A large, hydrophobic phenylalanine stands out on an alanine-rich, mostly helical patch of the target, an ABM domain-containing protein from Streptomyces. The binder is a nanobody modelled against this patch. All structures and outcomes here are computed, so the effects on binding, however reasonable, remain predictions.

Target sequence: MPTFINKLTVQGDINEFLAAKEAITAFMSSQPGHIGNQTLRSLSEPGVFVEVAHWDDPAAHQAAVSSAEFRSLVAPLAALAKPEPGLFEVVESGARLQEDGTYA

Starting nanobody: ELQLVESGGGLVQAGGSLTVSCAASGRTSSIKVMAWSRQAPGKERELVAGITREGRTLYADTVKGRFTISRDNAKNTLYLQMNSLKPEDTAMYYCAAIIGGRRLAGDKPIYWGQGTQVTVSG

Residues are numbered sequentially along each chain, without an antibody scheme. The target's phenylalanine is Phe27, and the binder meets it with Ile98, Pro109 and Ile110 of its third binding loop, CDR3. CDR1 lies against target Glu22, Ala23 and Ala26, while CDR2 covers the area around target Glu16 and Ala19. The framework joins in, for example through a salt bridge from its Lys64 to target Glu16.

Each step makes one or two mutations in the incumbent, the best nanobody so far, and ranks the variant against it.

Step 1. What happens when Ile99 in CDR3 is changed to Pro?

Prediction: The modelled interaction gets stronger. Ile99 only grazes target Ala26, and proline makes no lasting contact with the target, so contacts do not explain the gain. Proline restricts the backbone and may steady the loop beside binder Ile98. Pro99 is carried forward.

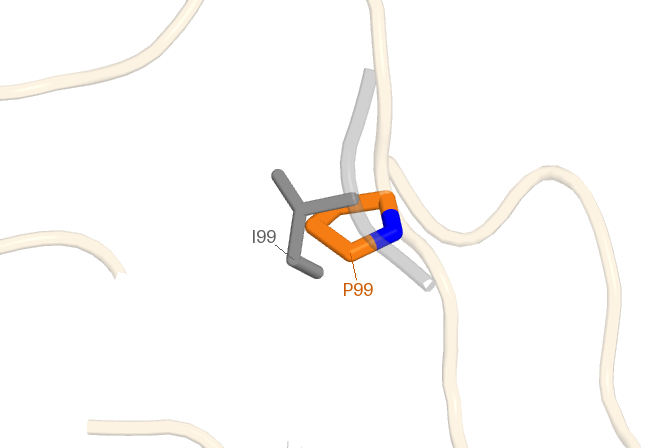
Ile99 to Pro, with the old side chain in gray and the new in orange; target residues, blue in close-ups, are too distant to appear here. Throughout, dashed lines are the polar contacts of just the one model drawn; the text goes by what most predictions agree on, which may be fewer bonds.

Step 2. How does Gly100 to Pro, at the next CDR3 position, fare?

Prediction: It is predicted to weaken binding greatly. Gly100 brushes target Ala26 and Ser29, whereas the proline variant cannot be placed reliably on the target. Glycine allows backbone angles that proline forbids, and the loop may need them here. Gly100 stays.

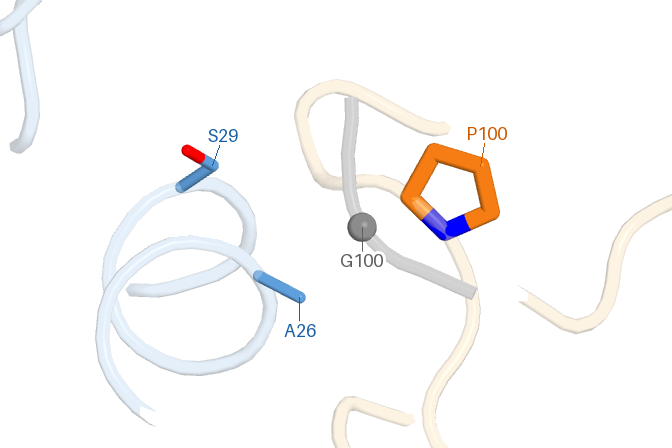
Gly100 to Pro, beside target Ala26 and Ser29.

Step 3. What does Ile98 to Met do in CDR3?

Prediction: The modelled interaction gets much weaker. Ile98 nestles against target Ala23, Ala26, Phe27 and Leu73, and with methionine no dependable binding geometry emerges. Both side chains are hydrophobic, which suggests that this nonpolar patch also selects for isoleucine's compact, branched shape. The incumbent stands.

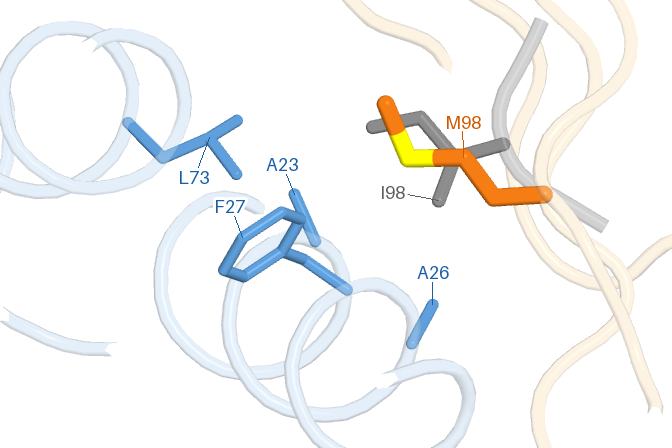
Ile98 to Met, among target Ala23, Ala26, Phe27 and Leu73.

Step 4. In CDR1, what follows from Val33 to Lys?

Prediction: Binding is expected to weaken sharply. Val33 rests against target Glu22 and Ala23. A lysine might in principle pair with that glutamate, but the variant has no well-defined position on the target. A long, charged side chain probably fits poorly in valine's space, and Val33 is retained.

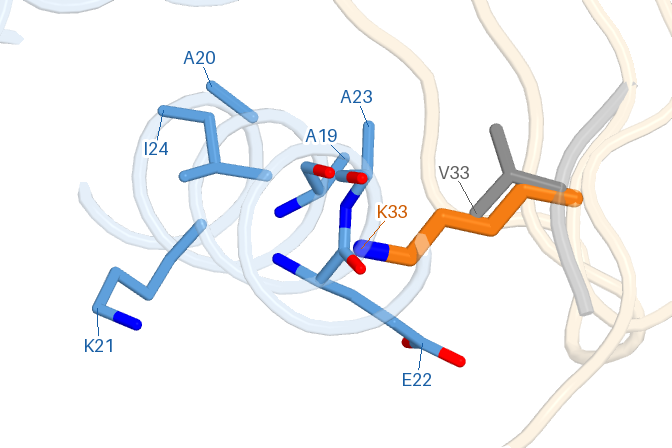
Val33 to Lys, overlaid on the earlier design's pose, with target Ala19 through Ile24.

Step 5. What comes of pairing Thr52 to Tyr with Arg56 to Leu in CDR2?

Prediction: The pair is predicted to weaken binding severely. In the incumbent, Thr52 touches target Ala19 and Glu22, and Arg56 lies along target Asn15 and Leu18. The variant yields no trustworthy complex. Tyrosine may be too bulky so near the helix, but the two effects cannot be separated. Neither mutation is kept.

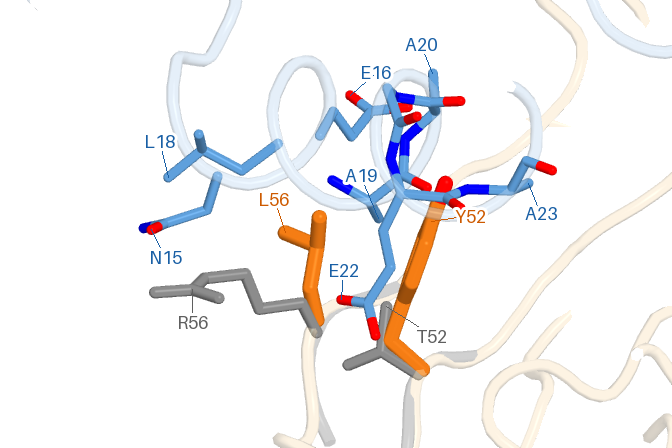
Thr52 to Tyr and Arg56 to Leu, overlaid on the earlier design's pose, near target Asn15, Leu18, Ala19 and Glu22.

Step 6. How does the interface respond to Lys32 to Asn in CDR1?

Prediction: The modelled interaction becomes far weaker. Lys32 leans on target Ala26, and with asparagine the nanobody's placement is uncertain. Lysine's long hydrocarbon stem may cover the alanine in a way that a short, polar side chain cannot. Lys32 remains.

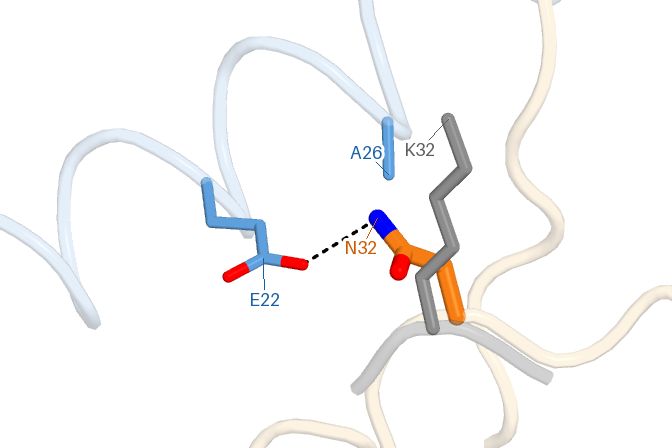
Lys32 to Asn, with target Glu22 and Ala26.

Step 7. What if CDR3 takes both Gly100 to Ile and Pro109 to Val?

Prediction: Together they are predicted to weaken binding by a wide margin. Gly100 sits lightly against target Ala26 and Ser29, and Pro109 meets target Phe27; the variant settles into no convincing arrangement. Losing glycine may again strain the loop, as proposed in step 2, although valine could contribute. Both mutations are dropped.

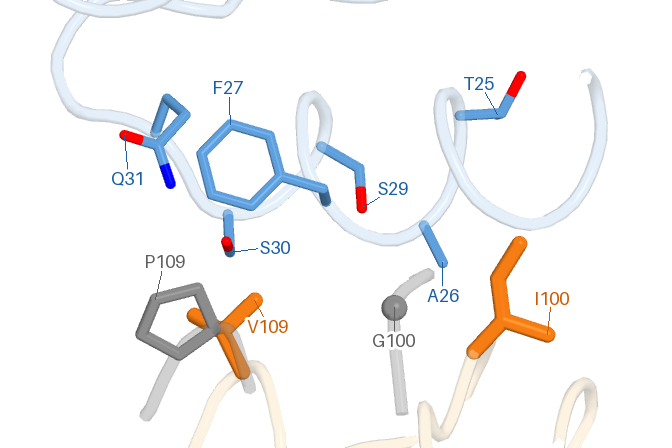
Gly100 to Ile and Pro109 to Val, near target Ala26, Phe27, Ser29 and Ser30.

Step 8. What is the effect of Ile98 to Thr in CDR3?

Prediction: A much weaker interaction is computed. No reliable complex remains to compare with isoleucine's packing against target Ala23, Ala26, Phe27 and Leu73. Threonine is branched but smaller and polar. Taken with methionine, it suggests that this position needs both shape and hydrophobic bulk. Ile98 is kept.

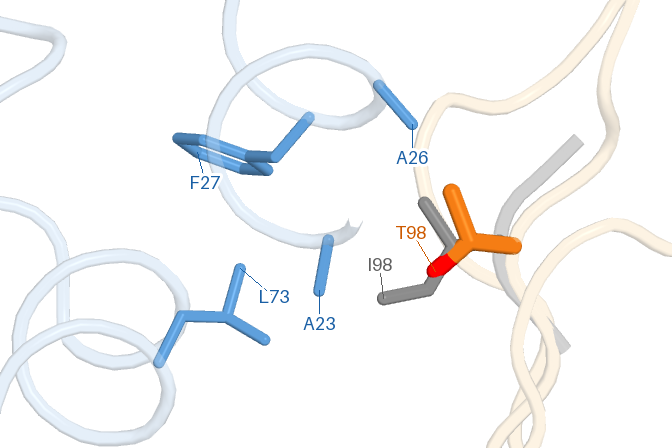
Ile98 to Thr, facing target Ala23, Ala26, Phe27 and Leu73.

Step 9. How do Val33 to Met in CDR1 and Thr52 to Asp in CDR2 combine?

Prediction: The modelled interaction weakens greatly. Both original residues touch target Glu22, and the variant cannot be positioned with confidence. Aspartate could repel that glutamate, which already has binder Glu54 nearby, and methionine could crowd the helix. Neither explanation is tested alone, and the incumbent holds.

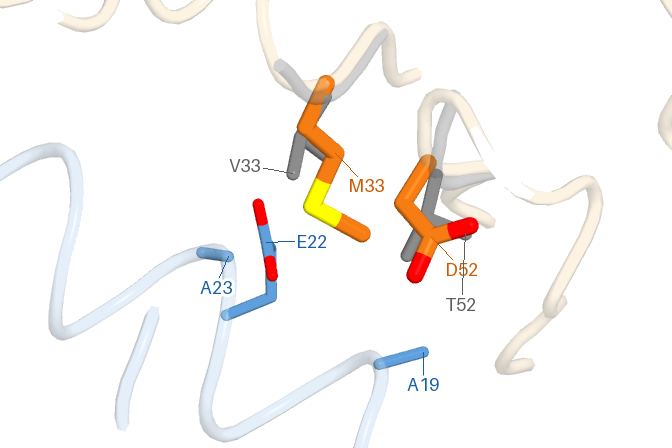
Val33 to Met and Thr52 to Asp, with target Ala19, Glu22 and Ala23.

Step 10. What results from Arg56 to Asn in CDR2 together with Pro109 to Ser in CDR3?

Prediction: This pair is predicted to strengthen binding. Ser109 preserves proline's contact with target Phe27 and adds hydrogen bonds to target Ser30 and Gln31. Asn56 trades arginine's packing against target Asn15 and Leu18 for a faint touch on Asn15 and Ala19. The hydrogen bonds are a plausible source of the gain, though this step alone cannot assign credit. Both mutations enter the incumbent.

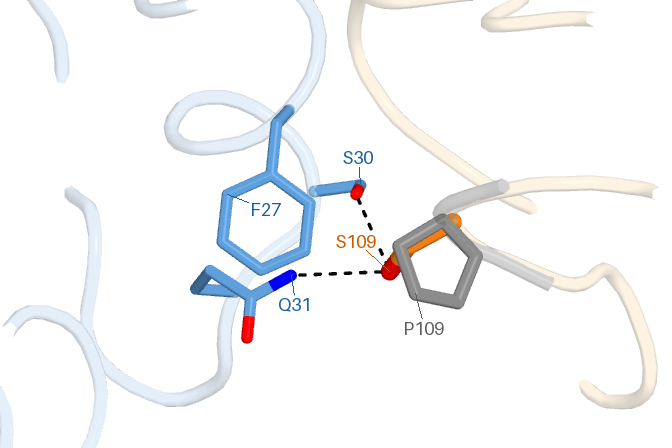
Pro109 to Ser, with target Phe27, Ser30 and Gln31.

Step 11. What does the reversal Ser109 to Pro do while Asn56 stays in place?

Prediction: The modelled interaction gets weaker. Proline still lies against target Phe27, but it has no hydroxyl, and the hydrogen bonds to target Ser30 and Gln31 disappear. This isolates a benefit from serine, probably its ability to meet polar partners right beside the aromatic ring. Ser109 stays.

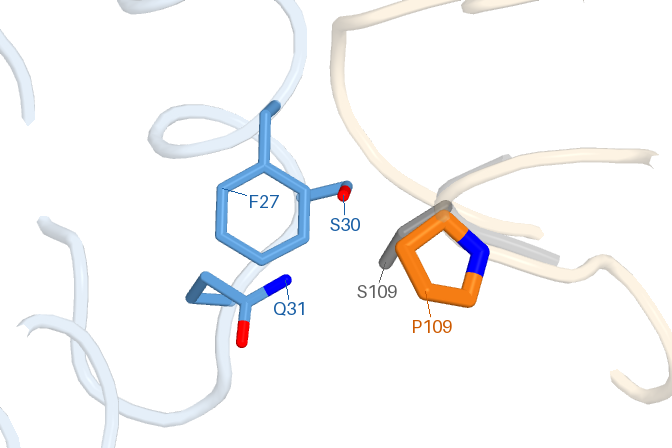
Ser109 to Pro, next to target Phe27, Ser30 and Gln31.

Step 12. And Ser109 to Glu?

Prediction: Glutamate is predicted to weaken binding sharply. It too keeps the contact with target Phe27 while losing both hydrogen bonds. The penalty exceeds proline's, perhaps because a larger, charged group now sits at the interface without a partner. The incumbent is unchanged.

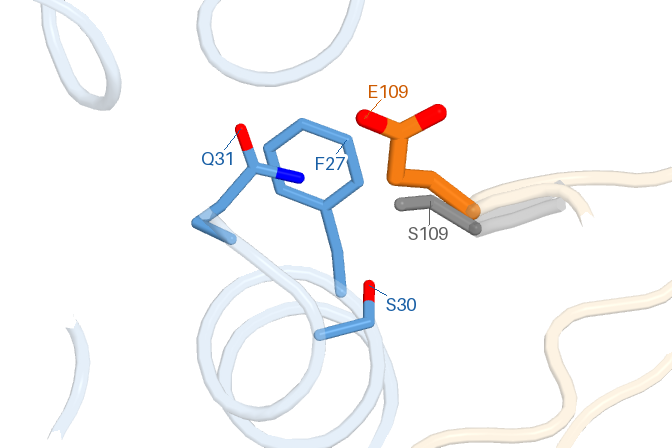
Ser109 to Glu, alongside target Phe27, Ser30 and Gln31.

Step 13. Where do Gly101 to Asn and Ser109 to Thr, both in CDR3, lead?

Prediction: The computed interaction is far weaker. The backbone hydrogen bond at binder position 101 shifts from target Ser29 to Ser30. Thr109 presses against target Phe27 and Ser30 but, despite its hydroxyl, lacks serine's hydrogen bonds. Either the extra methyl group or the loss of glycine could displace the loop. Neither mutation is carried forward.

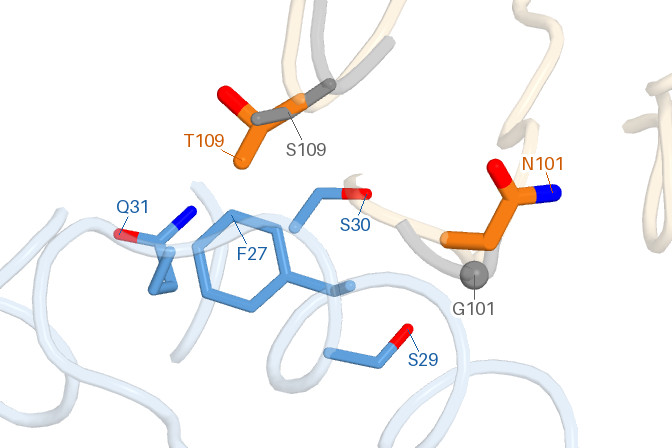
Gly101 to Asn and Ser109 to Thr, with target Phe27, Ser29, Ser30 and Gln31.

Step 14. How does Leu58 to Phe in CDR2 compare?

Prediction: The mutation is predicted to strengthen binding. Leu58 contacts target Glu16, Ala19, Ala20 and Pro76, and phenylalanine keeps these while also reaching target Ala23. Alanines leave a low, nonpolar surface on a helix, which a broad ring probably covers more fully. Phe58 joins the incumbent.

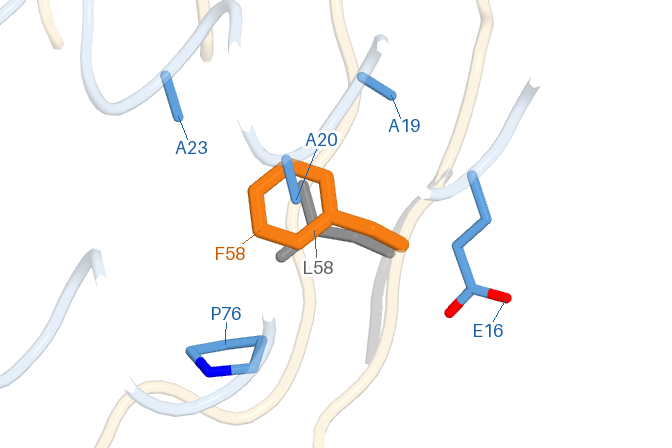
Leu58 to Phe, against target Glu16, Ala19, Ala20, Ala23 and Pro76.

Step 15. What happens with Lys32 to Arg in CDR1?

Prediction: Modelled binding stays about the same. Arginine maintains the contact with target Ala26 and adds a salt bridge to target Glu22, which may only repay the cost of taking water from the charges. Alongside the asparagine result, this suggests that a long, positively charged side chain suits the position. The incumbent keeps Lys32.

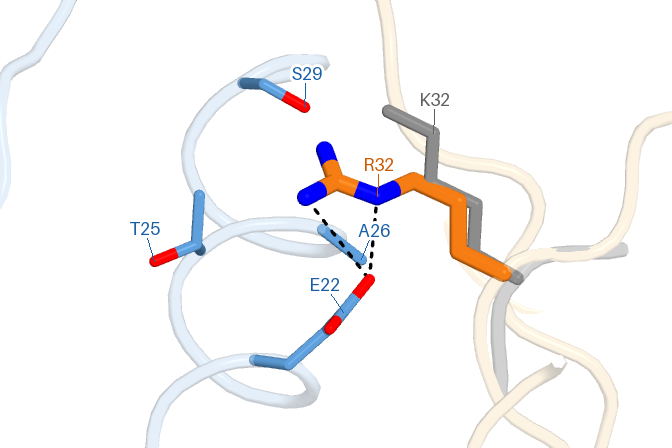
Lys32 to Arg, with target Glu22, Thr25, Ala26 and Ser29.

Step 16. What is the effect of the reversal Asn56 to Arg in CDR2?

Prediction: The modelled interaction is essentially unchanged. Asn56 now just skims target Ala19, and arginine makes only glancing contact with target Asn15, Leu18 and Ala19. Either residue seems acceptable, which supports Ser109 as the source of the gain in step 10. Asn56 remains.

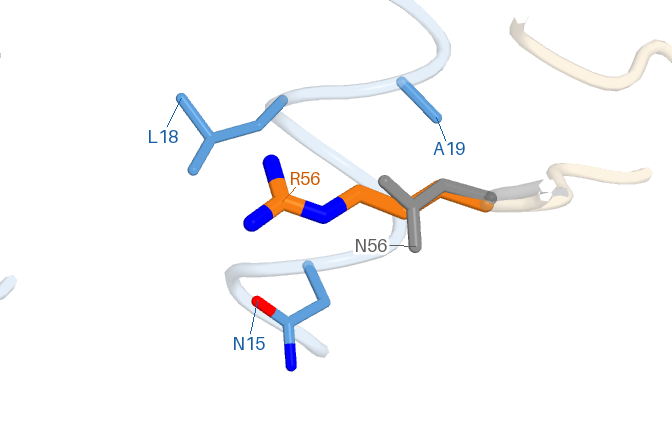
Asn56 to Arg, near target Asn15, Leu18 and Ala19.

Step 17. How does Thr57 to Met, also in CDR2, turn out?

Prediction: No appreciable change in binding is expected. Threonine and methionine both make marginal contact with target Glu16 and Ala19, so the longer side chain apparently finds nothing more to hold. Thr57 is retained.

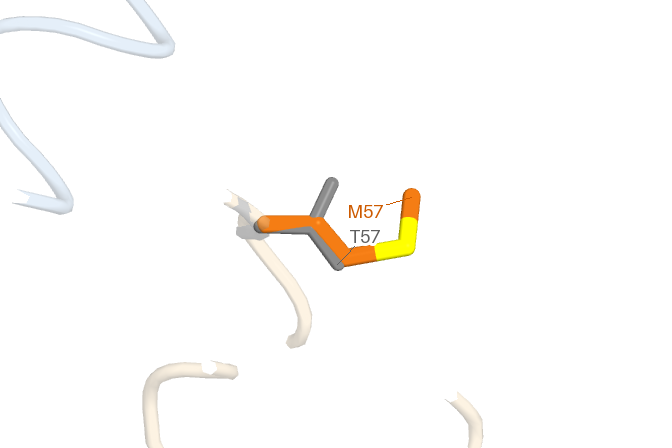
Thr57 to Met, with no target residue near enough to be shown.

Step 18. What does Tyr59 to Arg do in CDR2?

Prediction: Predicted binding holds roughly level. Both residues make a backbone hydrogen bond to target Glu16. A main-chain contact can survive a change of side chain, which probably explains the tolerance. Tyr59 stays.

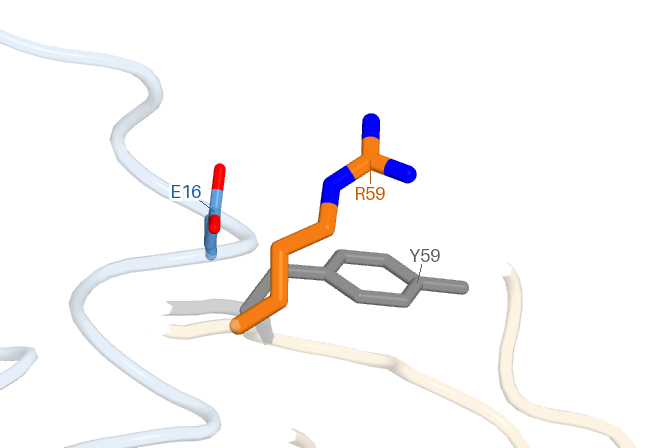
Tyr59 to Arg, beside target Glu16.

The best design overall is the incumbent from step 14, carrying Arg56 to Asn, Leu58 to Phe, Ile99 to Pro and Pro109 to Ser. It is predicted to bind far more strongly than the starting nanobody, and its interface is modelled with confidence.

Final nanobody: ELQLVESGGGLVQAGGSLTVSCAASGRTSSIKVMAWSRQAPGKERELVAGITREGNTFYADTVKGRFTISRDNAKNTLYLQMNSLKPEDTAMYYCAAIPGGRRLAGDKSIYWGQGTQVTVSG

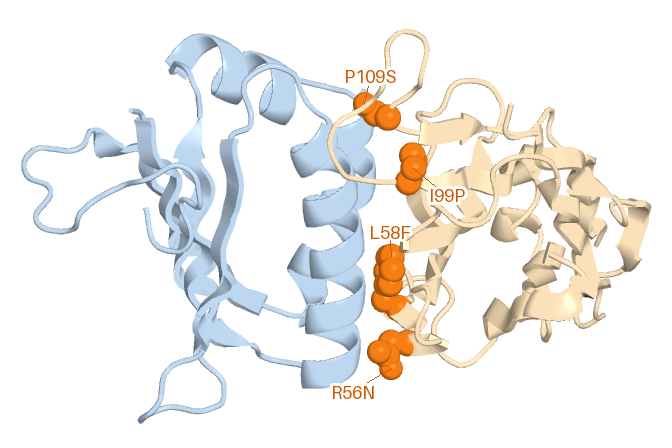
The whole final complex, with the target in pale blue, the binder in pale orange and the side chains that differ from the start as orange spheres.

Against this target, the predictions favor close nonpolar packing along the alanine-rich helix, with hydrogen bonds at its end. Binder position 98 is best served by a branched, hydrophobic isoleucine against target Ala26, Phe27 and Leu73. Position 58 prefers phenylalanine to leucine over target Ala19, Ala20, Ala23 and Pro76. At 109, a small serine both touches target Phe27 and hydrogen bonds to target Ser30 and Gln31.

Around these binder positions, the predictions favor proline at 99 and glycine at 100, probably for loop shape, along with compact valine at 33 and lysine or arginine at 32. Thr52 and Gly101 are prudent to keep, although they are only changed in pairs. The binder's Leu47, Lys64, Arg103 and Ile110 also contact the target but are untested. The single mutations at 56, 57 and 59 make little difference.

The changes to avoid in the binder, according to the predictions, are methionine or threonine at 98, proline at 100, lysine at 33, asparagine at 32, and replacements at 109 that give up serine's hydrogen bonds, especially glutamate.